The surface this nanobody covers on the protein component of ribonuclease P, from Pseudomonadota, brings together the end of a helix and the strand after it, a neighbouring strand, nearby loops and the C-terminal tail. The effect of every mutation is inferred from predicted structures, so neither contacts nor outcomes are measured.

Target: MPGPAADAQTGHRPQGFPIRLRLTRAADFEAVFKQGRRSADRLFTVLYRPSGFEHSRLGMTTSAKRLRTAVARNRVRRQVRESFRQGGIRDLGLDIVVLVRETAATATNADIRSSLAGHWRRLQRDMLPQS

Starting nanobody: EVQLLESGGGLVQPGGSLRLSCAASGRTDDIYTIGWFRQAPGKGREFVATIFWANGNTYYGDSVKGRFTISRDNSKNTAYLQMNSLRAEDTAVYYCAARGKSYWRESPDGKYDYWGQGTQVTVSS

Computed backbone of the complex, before any changes:
């Protein structure tokens, strides 16, 4: 399927999620899985490690077993990307992988945003020492 | 391994200024952040400032915001702490510290991997 409406809805990224902010290579995912620290809650597990780049990069994993429909997968992916863009972690120079848990499929957008915001705060506390 | 060497400490009057230097050597490609901490007599170690090595972003402890500036000279692998408007309560041993990119999972949260020897700053009238 997916004609022009799907392209307009799913393929367009004008709000500054360029390819340089994306974690796409298998080796980079593997490094995060092997060496990353972990933040977990009911909706997401977030893995992260320093990468050496000026900015953070985001990768996601979903599975059809956990998120049965493309609509559900696309909704969650959109929420994760938007939260990453707004969450104040792009300047920390981290490679970040978000593992999406089955419970995210039925969570509201508000619950997803709240959960991700909590993860970003935890990452910030780990990176930025407290007085 | 990364080695850190501080310099620039000393005695200064209230309201004065000092600049501390932290020269990094060894495996400097492992550096993720460099920061400054201080420890006054009878007190615990206090975070002062940190700089992210790749992008130059800086963060400060509340007690020093607006008075201290951390910076980096890429050509010298050196971080600096410019301390202005010094007060008696700034008296402490100042330590340079760095977090590395290697063995990230294995380091405890909040621990810095590399430390300098410390340099004394005394603010006295």
């Amino acid at each position: 399927m997916p004609g022009p409406a799907a392209d307009a809805q799913t393929g367009h990224r004008p709000q500054g999620f360029p390819i340089r902010l994306r974690l796409t290579r298998a080796a980079d995912f593997e490094a995060v899985f092997k060496q990353g620290r972990r933040s977990a809650d009911r909706l997401f597990t977030v893995l992260y490690r320093p990468s050496g780049f000026e900015h953070s990069r985001l990768g996601m994993t979903t599975s059809a077993k956990r998120l049965r429909t493309a609509v559900a997968r696309n909704r969650v992916r959109r929420q994760v990307r938007e939260s990453f863009r707004q969450g104040g972690i792009r300047d920390l120079g981290l490679d970040i992988v978000v593992l999406v848990r089955e419970t995210a499929a039925t969570a509201t957008n508000a619950d997803i945003r709240s959960s991700l915001a909590g993860h970003w705060r935890r990452l910030q506390r780990d990176m930025l020492p407290q007085s | 391994e990364v080695q850190l060497l501080e310099s620039g400490g000393g005695l200064v009057q209230p309201g004065g200024s000092l600049r501390l230097s932290c020269a990094a050597s060894g495996r400097t490609d492992d550096i993720y952040t460099i920061g400054w901490f201080r420890q006054a007599p009878g007190k615990g170690r206090e975070f002062v400032a940190t700089i992210f090595w790749a992008n130059g972003n800086t963060y400060y402890g509340d007690s020093v915001k607006g008075r201290f500036t951390i910076s980096r000279d890429n050509s010298k692998n050196t971080a600096y702490l410019q301390m202005n408007s010094l007060r008696a309560e700034d008296t402490a041993v100042y330590y340079c510290a760095a977090r590395g990119k290697s063995y990230w999972r294995e380091s405890p949260d909040g621990k810095y991997d590399y430390w300098g020897q410390g340099t004394q700053v005394t603010v006295s009238s």

Numbering runs sequentially along each chain, not by an antibody scheme. Mutations are always in the binder, and each mutant is compared with the working design, the best so far.

Y32W+Y59M+D109V is predicted to weaken binding sharply. In CDR1, tryptophan keeps the tyrosine's packing on target P50 and M127 but loses its hydrogen bond to the L92 backbone. Methionine still meets target L128, while valine gives up CDR3's salt bridge to target R37. Either polar loss could matter.

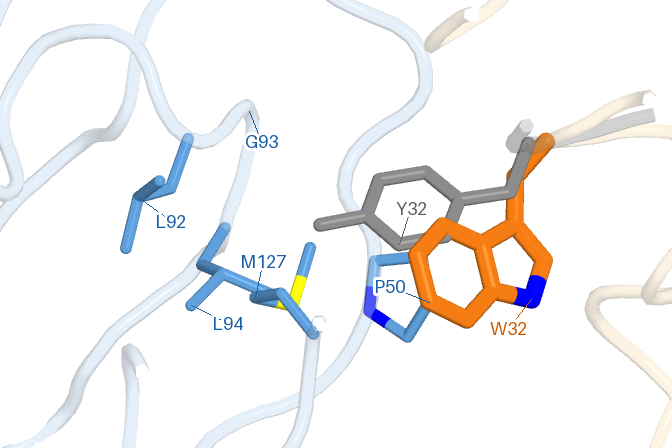
Y32W near target P50, L92 and M127, with the old side chain gray, the new orange and target residues blue. Each close-up shows one of several predicted models, with close polar atoms joined by dashes; the text goes by what most predictions agree on, which may be fewer bonds.

Y32R+S107Y+D109F also weakens predicted binding greatly. The mutant cannot be placed reliably, so its contacts are unknown. It removes the tyrosine and aspartate just discussed and adds bulky rings near target R37.

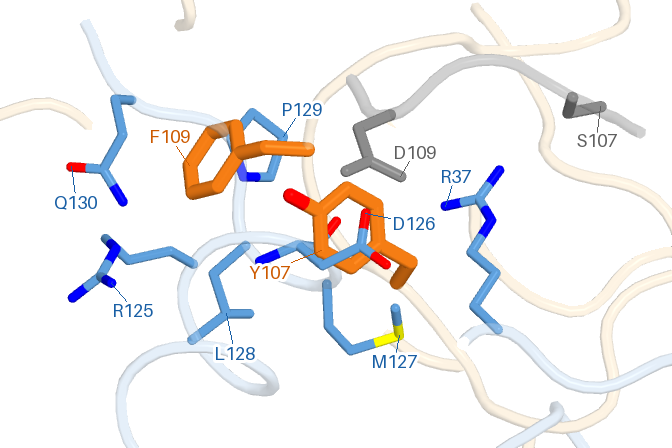
D109F and S107Y, overlaid on the earlier pose, near target R37 and D126.

F52L is predicted to strengthen binding. The CDR2 phenylalanine lay against target L92 and L128; leucine keeps L92 and meets M127 instead, while binder Y32 gains target L94. A smaller hydrophobic side chain may settle better into this greasy patch. This becomes the working design.

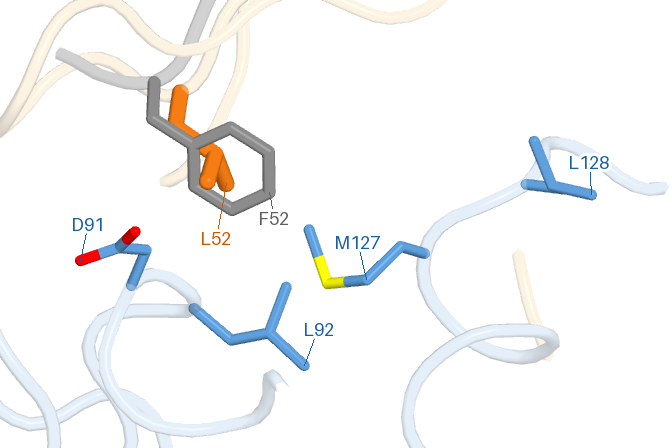
F52L among target L92, M127 and L128.

With S107V, predicted binding weakens. Both residues hydrogen-bond to target R37 through their backbone, so the contacts do not explain the drop.

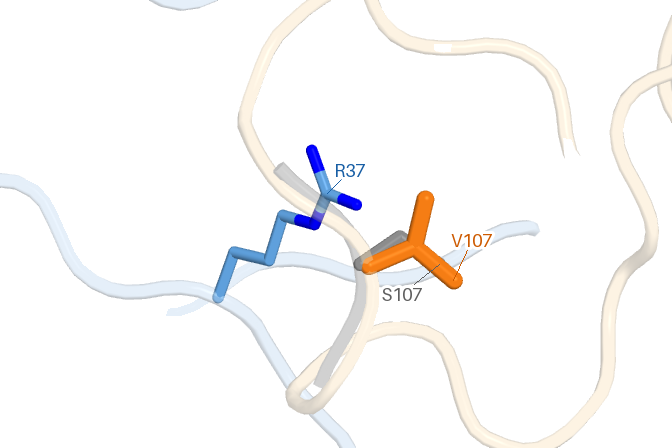
S107V beside target R37.

R105V+P108Y brings a large predicted weakening. No dependable pose emerges. The CDR3 arginine had hydrogen-bonded to the backbone of target F33 and K34 at a helix end, which valine's side chain cannot do, though the ring added near target R37 may also interfere.

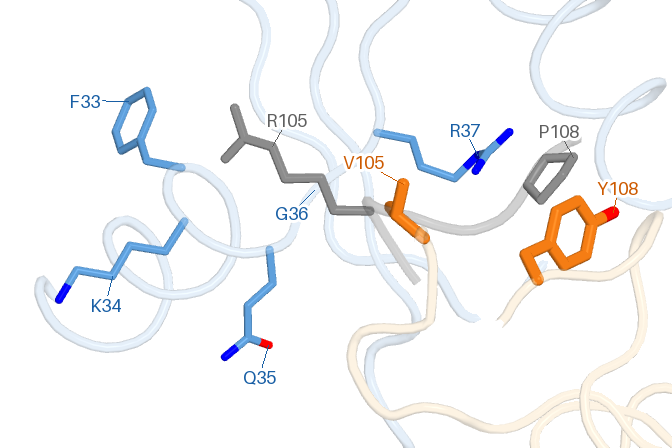
R105V and P108Y, overlaid on the earlier pose, near target F33 through R37.

D30S+L52K+Y103P is likewise predicted to weaken binding severely. Its pose is uncertain too. Binder D30 and Y103 had no lasting contacts, whereas L52 sat against target L92 and M127. A charge there is a plausible cost, but proline could also distort CDR3.

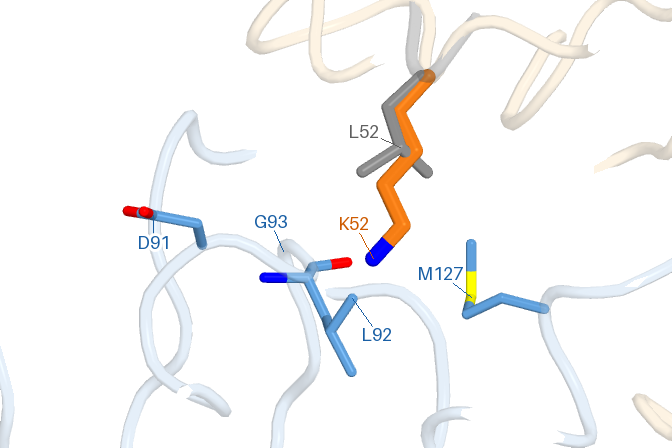
L52K, overlaid on the earlier pose, near target L92 and M127.

A54K+G100S strengthens predicted binding. The CDR2 alanine only grazed target F53 and E54, while the longer lysine rests on target G52 and F53. Serine, like the glycine it replaces, makes no persistent contact, but could influence CDR3's shape. Both mutations are carried forward.

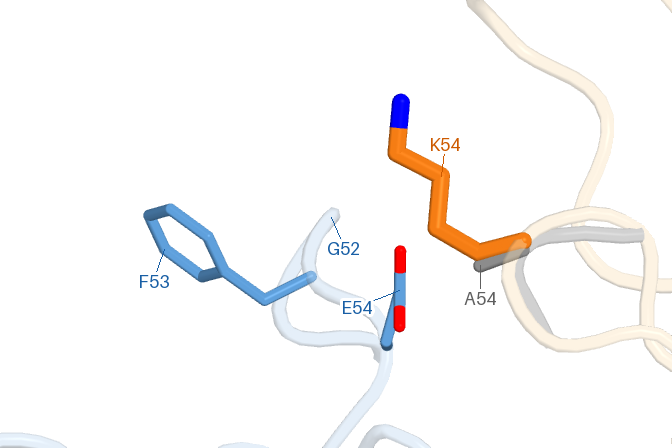
A54K beside target G52, F53 and E54.

For N55R+P108D+G110M, the prediction is much weaker binding. Arginine forms a salt bridge with target D91 but surrenders the asparagine's hydrogen bonds to the E54 and D91 backbone. In CDR3, positions 108 and 110 lose their backbone bonds to target R37 and D126. A new charge pair evidently need not repay such losses.

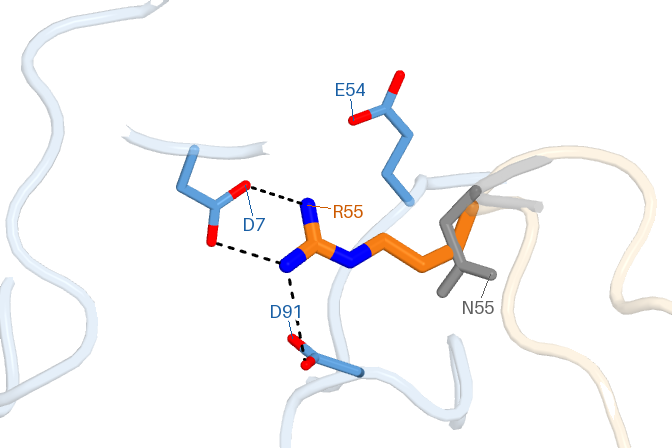
N55R, with the old binder overlaid on the new pose, near target D7, E54 and D91.

Y103K+E106D leaves predicted binding essentially unchanged. Neither CDR3 position holds a contact with the target before or after, and the working design stays as it is.

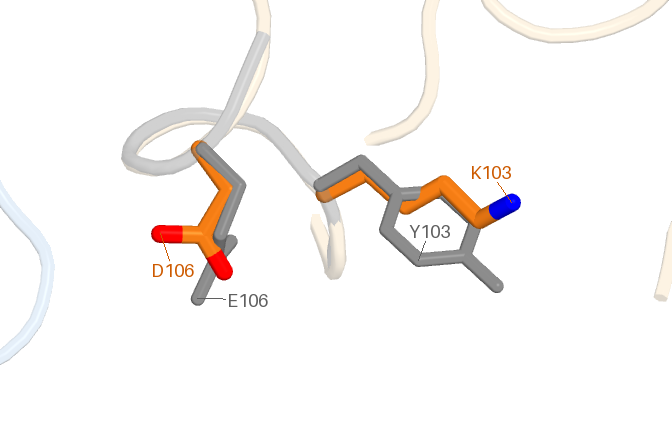
Y103K and E106D, with no target residue close enough to draw.

Y59R+Y103K+P108S is predicted to strengthen binding. In CDR2, arginine lies against target L128, which the tyrosine only brushed. Lysine makes no contact, and serine preserves the backbone bond to target R37. Elsewhere, binder N57 gains a hydrogen bond to target D91 and binder D109 reaches target Q130. Credit cannot be divided, and all three mutations join the working design.

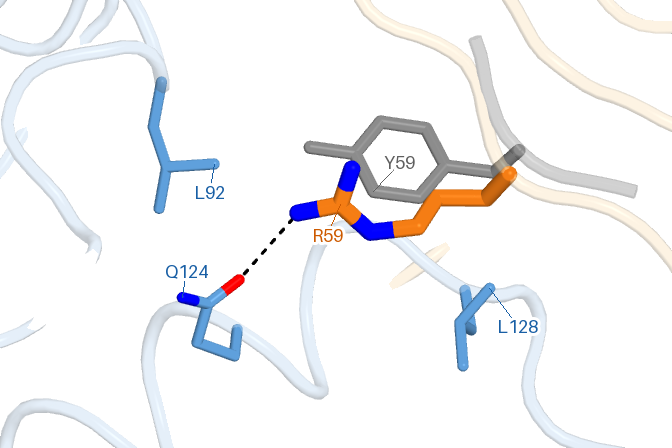
Y59R near target L92, Q124 and L128.

Predicted binding weakens steeply with N57S+R105G. The short serine loses the asparagine's hydrogen bonds to target D91. Glycine abandons the arginine's bonds to the target F33 and K34 backbone and scarcely reaches Q35. Polar anchors in CDR2 and CDR3 thus disappear together.

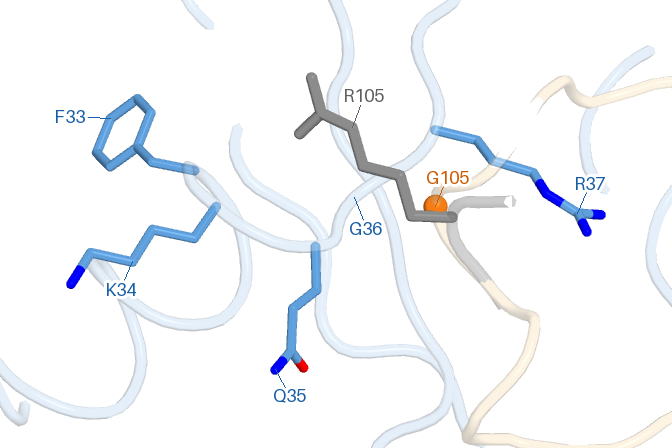
R105G beside target F33 through R37.

Y32H+N55Q+D109S weakens binding in the prediction. Histidine retains only target P50, losing L94, M127 and the L92 hydrogen bond. Glutamine bonds to the target F53 backbone instead of E54 and D91. Serine hydrogen-bonds to target D126 but forfeits the aspartate's salt bridges with R37 and R122. The replacement contacts apparently fall short.

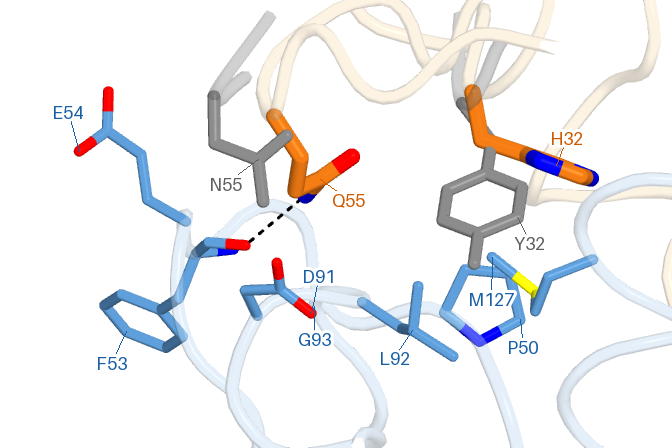
N55Q and Y32H near target P50, F53, E54, D91 and L92.

R99A+S108V+D109I is also expected to weaken binding. Alanine removes CDR3's salt bridge to target D126, and valine loses the backbone bond to target R37. Isoleucine touches R37 but cannot pair with it or with R122. This charged patch probably prefers charged partners.

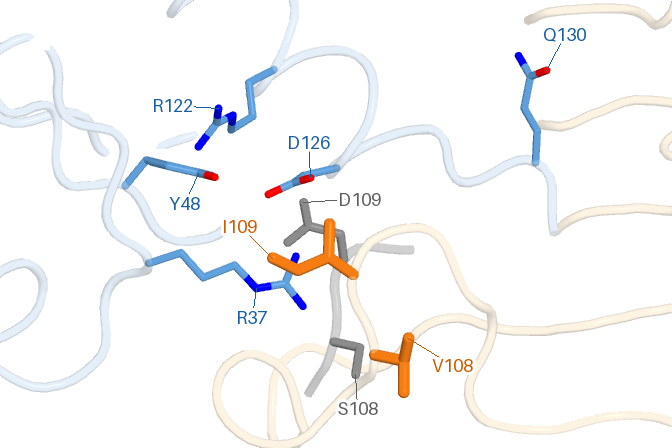
D109I and S108V near target R37, R122 and D126.

K101Y alone is predicted to weaken binding drastically. Tyrosine keeps the lysine's contact with target P50 and adds G52, but binder Y32, K54 and W104 lose target L94, F53 and G36, respectively. The ring may crowd its neighbours out of place.

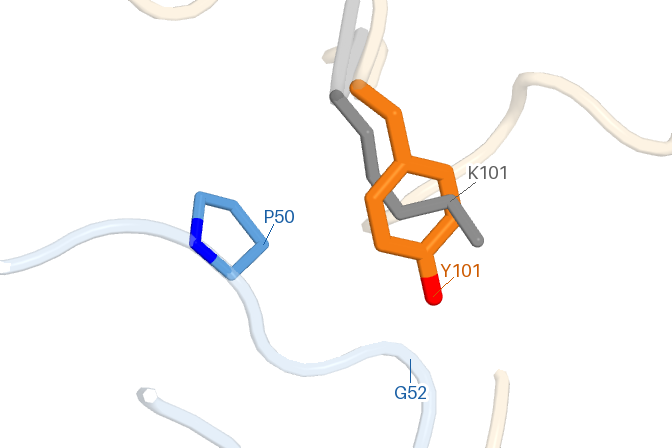
K101Y beside target P50 and G52.

Y32I weakens predicted binding. Isoleucine still touches target P50 and M127, but lacks the tyrosine's L94 contact and L92 backbone bond. Binder framework residues F37 and F47 also slip off target P129. This single mutation suggests that hydrophobicity is not enough here: the tyrosine's reach and hydroxyl seem to count.

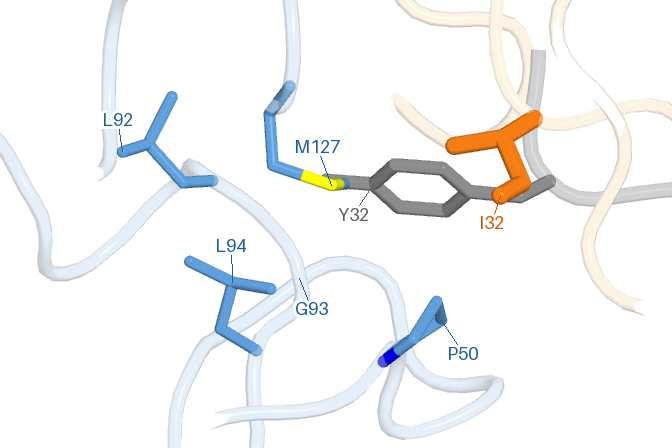
Y32I among target P50, L92, L94 and M127.

Y32R+R99F+D109H is predicted to weaken binding heavily. Arginine bonds to the target M127 backbone but leaves P50, L92 and L94. Phenylalanine trades the salt bridge with target D126 for packing on P129, and histidine touches target R37 and D126 without the aspartate's salt bridges.

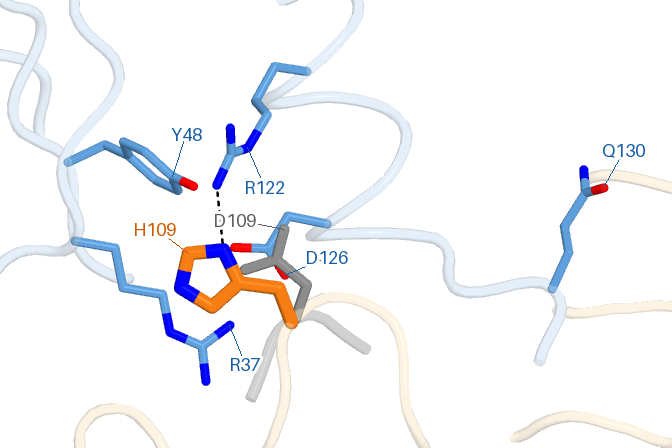
D109H near target R37, R122 and D126.

The best design overall therefore carries F52L+A54K+Y59R+G100S+Y103K+P108S. It has a confidently modelled interface and is predicted to bind much more strongly than the starting nanobody.

Its sequence: EVQLLESGGGLVQPGGSLRLSCAASGRTDDIYTIGWFRQAPGKGREFVATILWKNGNTRYGDSVKGRFTISRDNSKNTAYLQMNSLRAEDTAVYYCAARSKSKWRESSDGKYDYWGQGTQVTVSS

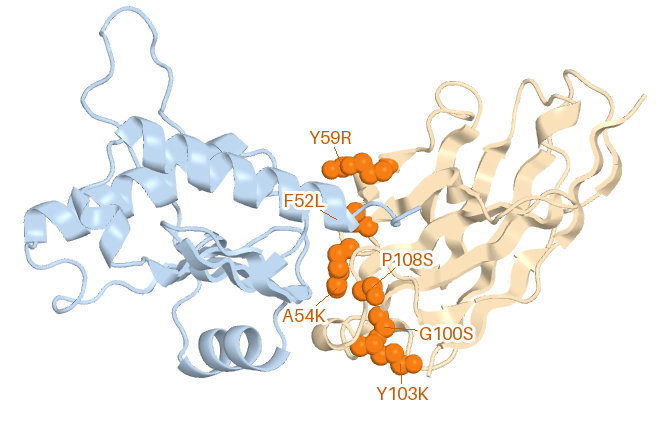
The final complex, target pale blue and binder pale orange, with side chains that differ from the start as orange spheres.

For this target, the predictions favor a hydrophobic core ringed by well-placed polar groups. Binder position 32 suits tyrosine, which covers target P50, L94 and M127 while bonding to the L92 backbone, and position 52 prefers leucine to phenylalanine. Binder W104 spreads over target G36, R37, Y48 through P50 and L94, and framework F37 and F47 hold the tail, though none of these binder residues is tested by mutation.

Around that core, the favored binder has asparagines at 55 and 57 for the target's E54 and D91, arginine at 105 for the helix end, arginine at 99 for target D126, and aspartate at 109 for target R37 and R122. Long, basic side chains fit at 54 and 59, and small residues at 108 and 110 keep backbone bonds to the target. These preferences come from combined mutations and are less certain. The clearest things to avoid are tyrosine at 101, valine at 107 and isoleucine at 32. More tentatively, avoid a charge at 52, and avoid trading salt bridges or backbone hydrogen bonds for hydrophobic bulk.